Student: The target is beta-L-arabinobiosidase (hypBA2) from Bifidobacterium longum subsp. longum.

Target sequence: TNVDSASKSTTNVAKDADVTGTTYAEKDTNYPAKNAVDGKTVMESFWGTKGSENKTDTLNIKFKDGKQKIDDIRLYFYQSSSSQTISGYAEPANYKLEYQKDDGTWAPIADQVRTPNYAGANYNRIQFTPVETTTIRVTFTPQAGMAVGVKEIEAYNT

Starting antibody Fv: VH: QVQLVQSGAEVKKPGASVKVSCKAFGYTFTGHALHWVRQAPGQGLEWVGWINPNSGDTNYAQKFQGRVTMTRDTSISTAYMELSRLRSDDTAVYYCARVRWGYEAFDIWGQGTMVTVSS VL: DIQMTQSPSSVSASVGDRVTIACRASESISSYLNWYQQRPGKAPQLLIYAASRLQSGVPSRFSGSGSGTDFTLTINSLQPEDFATYYCQQSWYYPWTFGGGTKLEIK

Here is the predicted structure of the unmutated complex.
């Protein structure tokens, strides 16, 4: 068994984060940005970009407890099924992970190992050289004709 | 050891098509996006598009939409770019290049394939 | 599309000189700015990624700086092998675009 996998996740520092800097939320639905940090990975609790006219949209995650050391991000996407009333969502074509430096500027998170390498339909784990930051953001490029739904983003120090 | 090896130079007439190959060595072919970039003689670099070698999904610059097709054969770790309805201003060296996630930078380039379009 | 403006278009310099090349994006690209070196007849090679990070195997006399829209490549103590064309490139969003290049020539 893989005891290390089960025991490494002590605290998700992204849970209940301030998402105010997020660029878009679906206007007429219950898919606001806070759904991505509420600790739920169920299909009804996601941040959705349906209706956005932006070429990309950014989910902004300011940790509630200030500066944190992190090395492990987990992203859970919502994917519409053909038989469901919540339509038009698929994993993004691409996503960019950044952290905010002390001087307020943004830098790409370096040395990423992604599992899977491309955005997976549901679960994505991104491991990287540790950073110390108050804020991360993720910028999503949608697939053509689709919107992006994020069920949860989690951040850990493992 | 990590390298991208491209097919040889091509001479084509206007209106024809060309298919350039790019074979990957020394890394897991399906694990990195492959992009195509061209350079006309004496000119700068121009992005053509990319392919996800795992899924086969593609993204093309609008300029090439409808004329370019990018494919791959995972059994031989090879990507292809086909450009149709060639015209003289398609004369260029065509490069394939690997992207490493998180950096979004071209860390490995093929040697280039010269495509000459003349009547 | 994000336009990348690179200056100067050419520079003449001597071995041992310090050279600075500028790159400006038409809108913010965060730190998604890469620098490539292209020697005559060869494919480009990555020098700097994420604005300031040195690619493995690249000599420390190369450095990059900037974020947002304004970026700089600096080459300290030029060597004979550094005479090449240099390109900046943004990877913030598609289409990815390159600067027009800076040709560095021996004086």
């Amino acid at each position: 068994t893989n005891v290390d996998s089960a025991s490494k996740s002590t605290t998700n520092v992204a849970k209940d984060a301030d998402v105010t800097g997020t660029t878009y939320a679906e206007k007429d639905t219950n898919y606001p940005a806070k759904n991505a940090v509420d600790g739920k990975t169920v299909m009804e609790s996601f941040w959705g970009t349906k209706g956005s006219e932006n070429k990309t949209d950014t989910l902004n995650i300011k940790f509630k407890d200030g500066k944190q050391k992190i090395d492990d991000i987990r992203l859970y996407f919502y994917q519409s099924s053909s038989s469901q009333t919540i339509s038009g969502y698929a994993e993004p074509a691409n996503y960019k992970l950044e952290y905010q430096k002390d001087d307020g500027t943004w830098a790409p998170i370096a040395d990423q190992v992604r599992t899977p390498n491309y955005a997976g339909a549901n679960y994505n784990r991104i491991q990287f050289t540790p950073v110390e930051t108050t804020t991360i953001r993720v910028t999503f490029t949608p697939q053509a004709g689709m919107a992006v739904g994020v069920k949860e983003i989690e951040a850990y120090n493992t | 050891q990590v390298q991208l090896v491209q097919s040889g130079a091509e001479v084509k007439k206007p209106g024809a098509s060309v298919k350039v190959s790019c074979k990957a060595f020394g890394y897991t072919f399906t694990g990195h996006a492959l992009h195509w970039v061209r350079q006309a003689p004496g000119q700068g670099l121009e992005w053509v598009g990319w392919i996800n070698p795992n899924s086969g999904d593609t993204n093309y610059a609008q300029k090439f939409q409808g004329r370019v097709t990018m494919t791959r054969d995972t059994s031989i770790s090879t990507a292809y770019m086909e450009l149709s309805r060639l015209r003289s201003d398609d004369t260029a060296v065509y490069y394939c290049a690997r992207v490493r996630w998180g950096y979004e930078a071209f860390d490995i380039w093929g040697q280039g394939t010269m495509v000459t379009v003349s009547s | 599309d994000i336009q990348m403006t690179q200056s100067p278009s050419s520079v003449s310099a001597s071995v041992g000189d310090r050279v600075t090349i500028a790159c400006r994006a038409s809108e913010s690209i965060s730190s998604y700015l890469n620098w490539y070196q292209q020697r005559p007849g060869k494919a480009p090679q990555l020098l700097i990624y994420a604005a300031s990070r040195l690619q493995s195997g690249v000599p420390s006399r190369f450095s990059g700086s900037g974020s947002g829209t304004d970026f700089t490549l600096t080459i300290n103590s030029l060597q004979p092998e550094d005479f090449a064309t240099y390109y900046c490139q943004q990877s913030w969003y598609y289409p990815w675009t390159f600067g027009g290049g800076t040709k560095l020539e021996i004086k």

Tutor: All structures and outcomes here are predicted, not measured.

Student: Numbering each chain sequentially, what comes of heavy-chain glycine 31 to threonine, alanine 33 to valine and glutamate 104 to histidine, with light-chain tryptophan 92 to tyrosine?

Tutor: They are predicted to impair binding severely. Originally, the backbones of heavy-chain Gly31 and Ala33 hydrogen-bond to target Asn117 and Tyr118, while light-chain Trp92 lies against target Lys96. The variant cannot be placed reliably, so its contacts cannot identify a culprit.

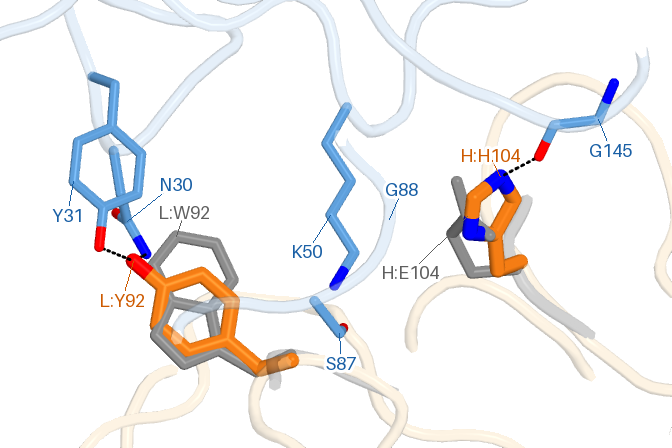
Light-chain tryptophan 92 to tyrosine and heavy-chain glutamate 104 to histidine (old gray, new orange), with the old binder overlaid on the new pose near target Tyr31 and Lys50 (blue). Dashes in these pictures mark polar contacts in a single prediction; the description keeps to bonds found in a majority of the models.

Student: What about heavy-chain asparagine 52 to tyrosine, asparagine 54 to methionine and glutamate 104 to serine, with light-chain tryptophan 92 to glutamate?

Tutor: This ranks far lower than the start, again without a trustworthy pose. Both CDR-H2 asparagines originally rest against target Tyr118. Larger replacements may crowd that ring, or the tryptophan's broad surface may be missed.

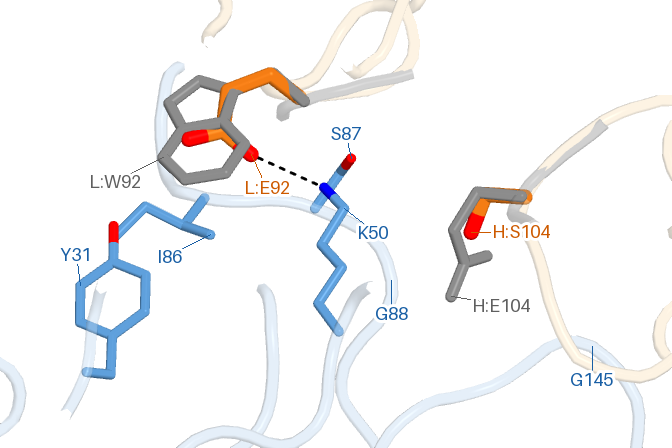
Light-chain tryptophan 92 to glutamate and heavy-chain glutamate 104 to serine, with the old binder overlaid on the new pose near target Tyr31 and Ile86.

Student: And heavy-chain aspartate 57 to asparagine and glutamate 104 to aspartate, with light-chain tyrosine 93 to threonine and tryptophan 96 to tyrosine?

Tutor: The modelled interface improves, making this the running best. In CDR-H3, Glu104 only grazes target Lys96, whereas the shorter aspartate forms a salt bridge with it. In CDR-L3, Tyr96 adds a hydrogen bond to that lysine, Thr93 largely releases target Lys55, and unchanged Tyr94 gains hydrogen bonds to target Lys55 and Asn94. Heavy-chain Asn57 has no stable contact here. Better polar pairing plausibly helps, though no substitution is isolated.

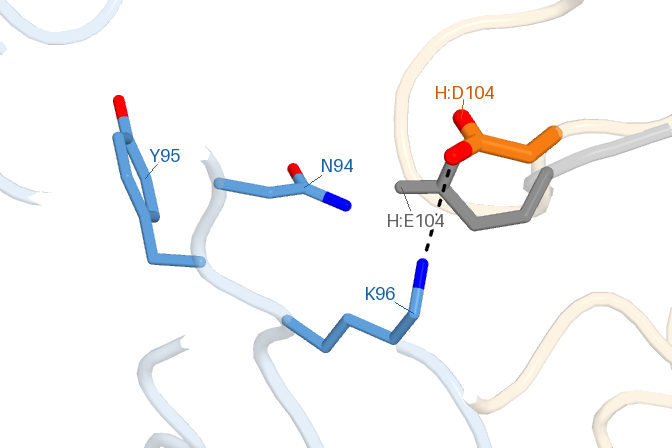
Heavy-chain glutamate 104 to aspartate beside target Asn94 and Lys96.

Student: Within heavy-chain CDR-H3, how do arginine 100 to tryptophan, tryptophan 101 to asparagine and glycine 102 to alanine fare?

Tutor: Together they are expected to hurt. Position 100 remains unengaged, and Ala102 nestles against target Gln112 and Arg114. However, Asn101 loses the tryptophan's packing against target Asn117, and light-chain Tyr32 leaves target Glu98. Losing the ring may outweigh gaining a methyl group.

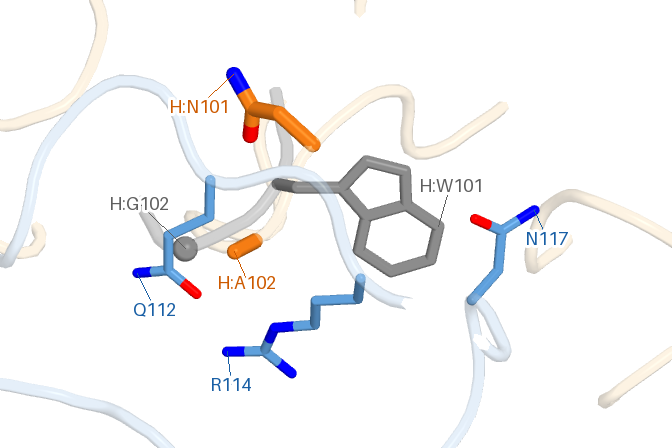
Heavy-chain glycine 102 to alanine and tryptophan 101 to asparagine near target Gln112, Arg114 and Asn117.

Student: What does heavy-chain alanine 33 to serine do alone?

Tutor: Predicted binding is essentially unchanged, so alanine stays. Neither residue at this CDR-H1 position now holds a lasting contact. Heavy-chain Asn54 gains a hydrogen bond to target Tyr118, while light-chain Tyr94 loses one to target Lys55.

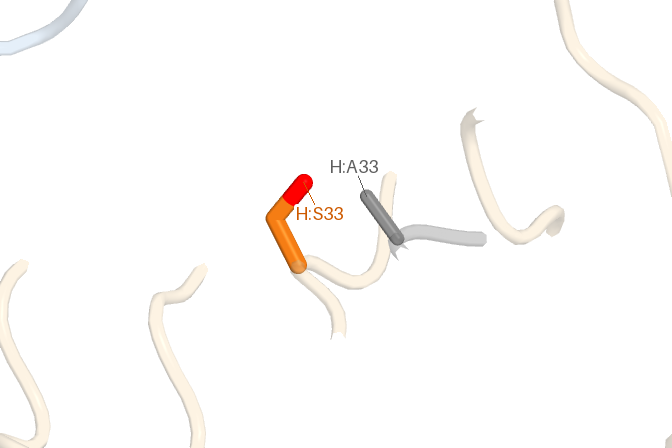
Heavy-chain alanine 33 to serine, with no target residue close enough to draw.

Student: How about heavy-chain arginine 100 to tyrosine with light-chain serine 28 to glutamate, in CDR-L1?

Tutor: The pair ranks slightly higher and becomes the running best. Neither position engages the target consistently, before or after. Heavy-chain Asn54 gains a hydrogen bond to target Tyr118, but that also appears in the preceding variant, so the contacts leave this gain unexplained.

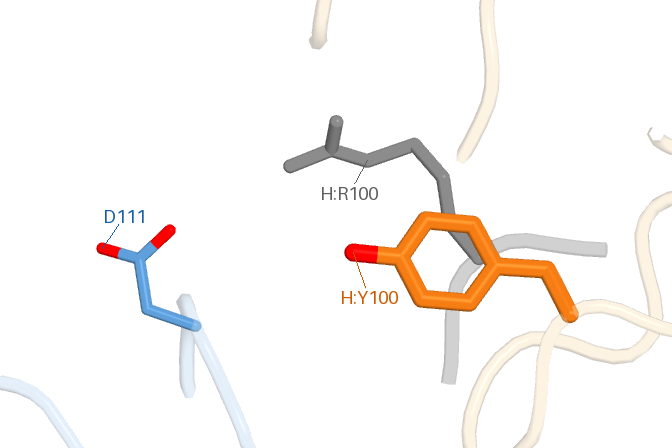
Heavy-chain arginine 100 to tyrosine near target Asp111.

Student: And heavy-chain tryptophan 101 to threonine with aspartate 104 to asparagine?

Tutor: This is predicted to diminish binding greatly, and no dependable pose emerges. In the running best, Trp101 lies against target Asn117 and Tyr118, while Asp104 now only brushes target Asn94 and Lys96. Removing the ring, the negative charge near the lysine, or both could be responsible.

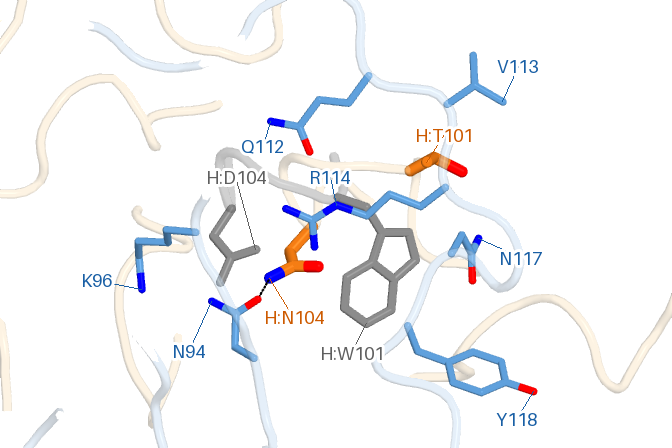
Heavy-chain tryptophan 101 to threonine and aspartate 104 to asparagine, with target Lys96, Asn117 and Tyr118.

Student: What happens with heavy-chain alanine 33 to phenylalanine?

Tutor: It ranks about level and is not kept. Unlike alanine, Phe33 presses against target Tyr118 and hydrogen-bonds to it through its backbone. Heavy-chain Val99 and Trp101 also gain contacts, but heavy-chain Asn54 loses its hold on that tyrosine, suggesting an even trade.

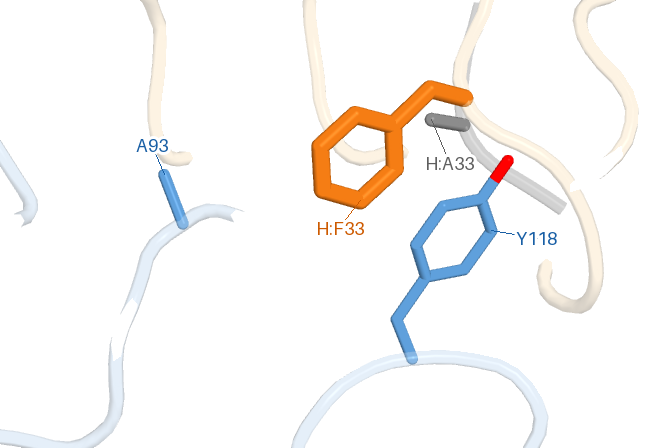
Heavy-chain alanine 33 to phenylalanine beside target Ala93 and Tyr118.

Student: What of heavy-chain histidine 32 to tyrosine and tryptophan 101 to histidine, plus light-chain arginine 53 to tryptophan?

Tutor: These are predicted to boost binding slightly, and all join the running best. Heavy-chain His101 keeps a ring against target Asn117 and Tyr118 and adds a hydrogen bond to the former's backbone. In CDR-L2, Trp53 covers target Pro108 as well as Ala110, which arginine already reaches; a broad ring plausibly suits this nonpolar patch. Heavy-chain Tyr103 gains contacts with target Gln112, while heavy-chain position 32 still only skims target Asn117. The credit belongs to the set.

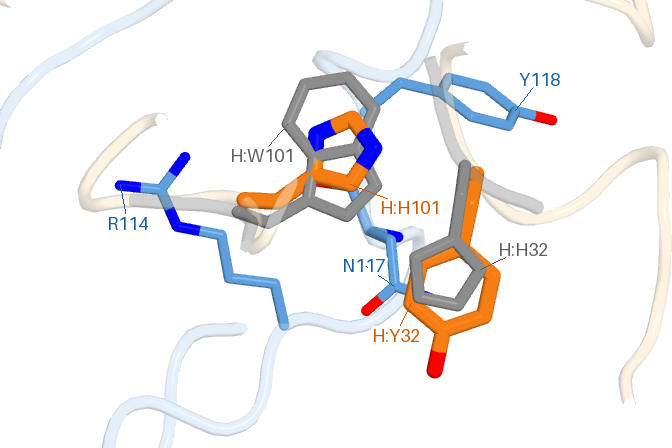
Heavy-chain tryptophan 101 to histidine and histidine 32 to tyrosine near target Arg114, Asn117 and Tyr118.

Student: Suppose we combine heavy-chain alanine 33 to phenylalanine, asparagine 52 to histidine and glycine 102 to alanine?

Tutor: The ranking hardly moves, and the running best stands. Phe33 and His52 add packing against target Tyr118, and Ala102 against target Gln112. Heavy-chain Tyr32 gains a hydrogen bond to target Asn117, but heavy-chain His101 loses its own, perhaps offsetting the additions.

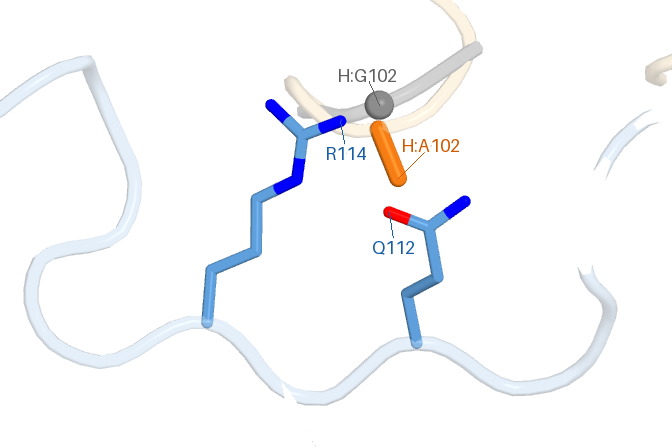
Heavy-chain glycine 102 to alanine beside target Gln112 and Arg114.

Student: And heavy-chain glycine 102 to alanine with light-chain glutamate 28 to serine?

Tutor: No real change is expected, so neither is carried forward. Ala102 fits against target Gln112, but heavy-chain Tyr103 lets go of it, and heavy-chain His101 loses its hydrogen bond. Light-chain position 28 stays unengaged. The methyl group seems merely to redistribute contacts.

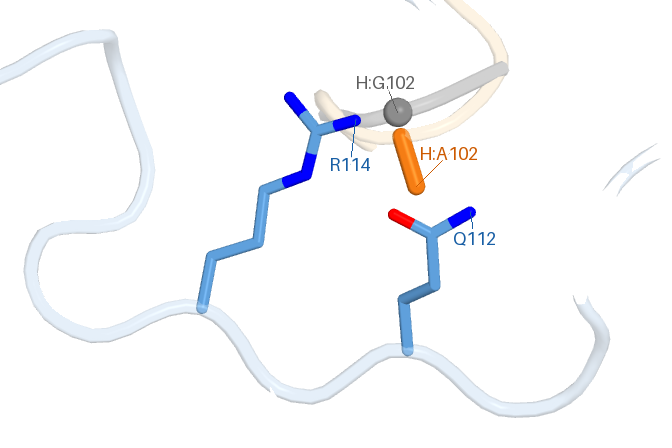
Heavy-chain glycine 102 to alanine, with target Gln112 and Arg114.

Student: In CDR-H1, what follows from heavy-chain glycine 31 to serine with alanine 33 to phenylalanine?

Tutor: The modelled interface fares about the same, and the running best remains. Ser31 gives up glycine's backbone hydrogen bond to target Asn117, while Phe33 again settles against target Tyr118. Heavy-chain His101 and light-chain Tyr94 each lose a hydrogen bond too, so the added packing may only balance these losses.

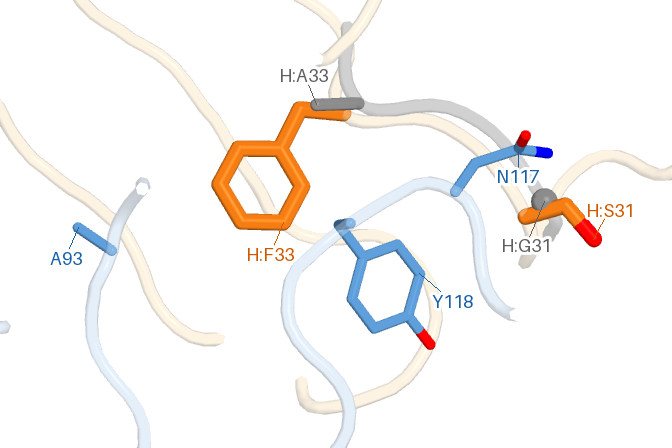
Heavy-chain glycine 31 to serine and alanine 33 to phenylalanine near target Ala93, Asn117 and Tyr118.

Student: How does heavy-chain asparagine 52 to histidine do by itself?

Tutor: The modelled interface deteriorates. Histidine leans on target Tyr118, which asparagine scarcely reaches, and other contacts appear. Yet heavy-chain His101 loses both packing and hydrogen bonding with target Asn117, and heavy-chain Asn57 loses a hydrogen bond to target Gln143. The ring may shift the loops, though its cost seems to depend on context, since the earlier combination containing it ranks level.

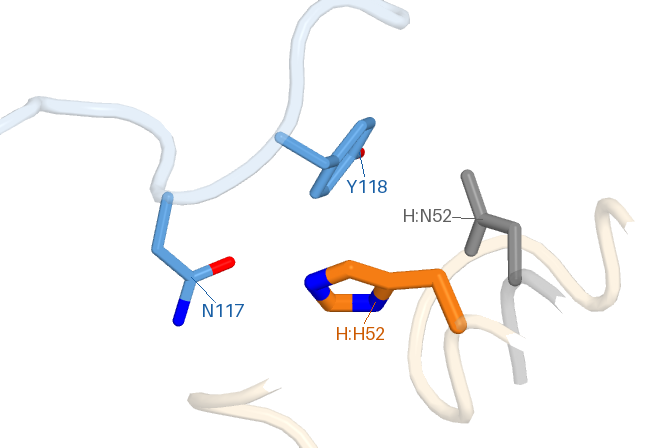
Heavy-chain asparagine 52 to histidine beside target Asn117 and Tyr118.

Student: What about heavy-chain tyrosine 103 to serine with light-chain tyrosine 32 to phenylalanine?

Tutor: The pair is predicted to impair binding and is dropped. Heavy-chain Tyr103 rests against target Pro108 and Gln112 and hydrogen-bonds to the backbones of target Ile109, Asp111 and Gln112; serine merely grazes target Ala110. Light-chain Phe32 keeps the packing against target Lys96, Glu98 and Pro108. Contacts elsewhere come and go, but the serine looks the likelier cause, though neither substitution is isolated.

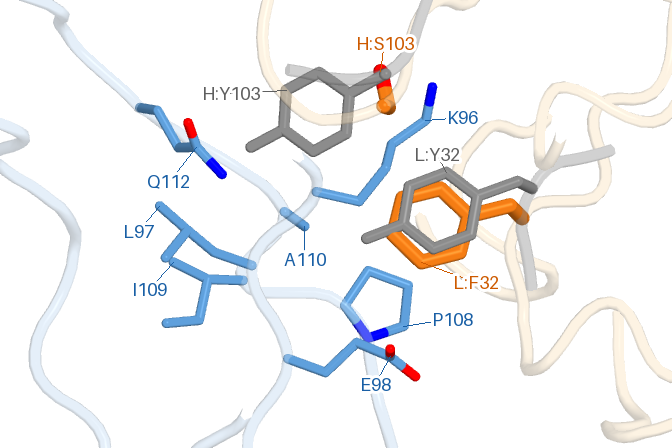
Light-chain tyrosine 32 to phenylalanine and heavy-chain tyrosine 103 to serine near target Lys96, Glu98, Pro108 and Gln112.

Student: Which design is best overall?

Tutor: The one carrying heavy-chain Tyr32, Asn57, Tyr100, His101 and Asp104 with light-chain Glu28, Trp53, Thr93 and Tyr96. It ranks far higher than the start, and its interface is confidently predicted.

Final antibody Fv: VH: QVQLVQSGAEVKKPGASVKVSCKAFGYTFTGYALHWVRQAPGQGLEWVGWINPNSGNTNYAQKFQGRVTMTRDTSISTAYMELSRLRSDDTAVYYCARVYHGYDAFDIWGQGTMVTVSS VL: DIQMTQSPSSVSASVGDRVTIACRASEEISSYLNWYQQRPGKAPQLLIYAASWLQSGVPSRFSGSGSGTDFTLTINSLQPEDFATYYCQQSWTYPYTFGGGTKLEIK

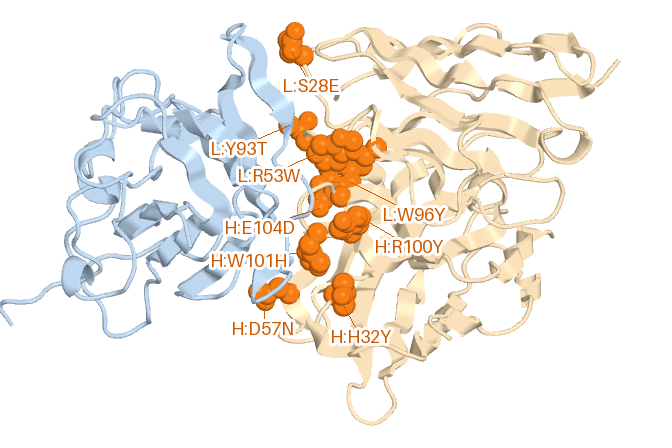
The final complex, with the target pale blue, the binder pale orange and side chains that differ from the start as orange spheres.

Student: So what does this target want from a binder?

Tutor: The predictions favor aromatic rings backed by hydrogen bonds. Around target Asn94 and Lys96, that means light-chain Tyr32, Trp92, Tyr94 and Tyr96, with an acid at heavy-chain 104. Along target Pro108 to Gln112, it means heavy-chain Tyr103 and light-chain Trp53. At target Asn117 and Tyr118, they favor histidine or tryptophan at heavy-chain 101, with compact asparagines at 52 and 54.

Variants that lose the ring at heavy-chain 101 or 103, the acid at heavy-chain 104, or light-chain Trp92 all rank lower, though always alongside other substitutions. Extra bulk at heavy-chain 33 or 102 brings no predicted gain, and histidine alone at heavy-chain 52 is expected to hurt. The predictions therefore argue against added packing that costs existing hydrogen bonds.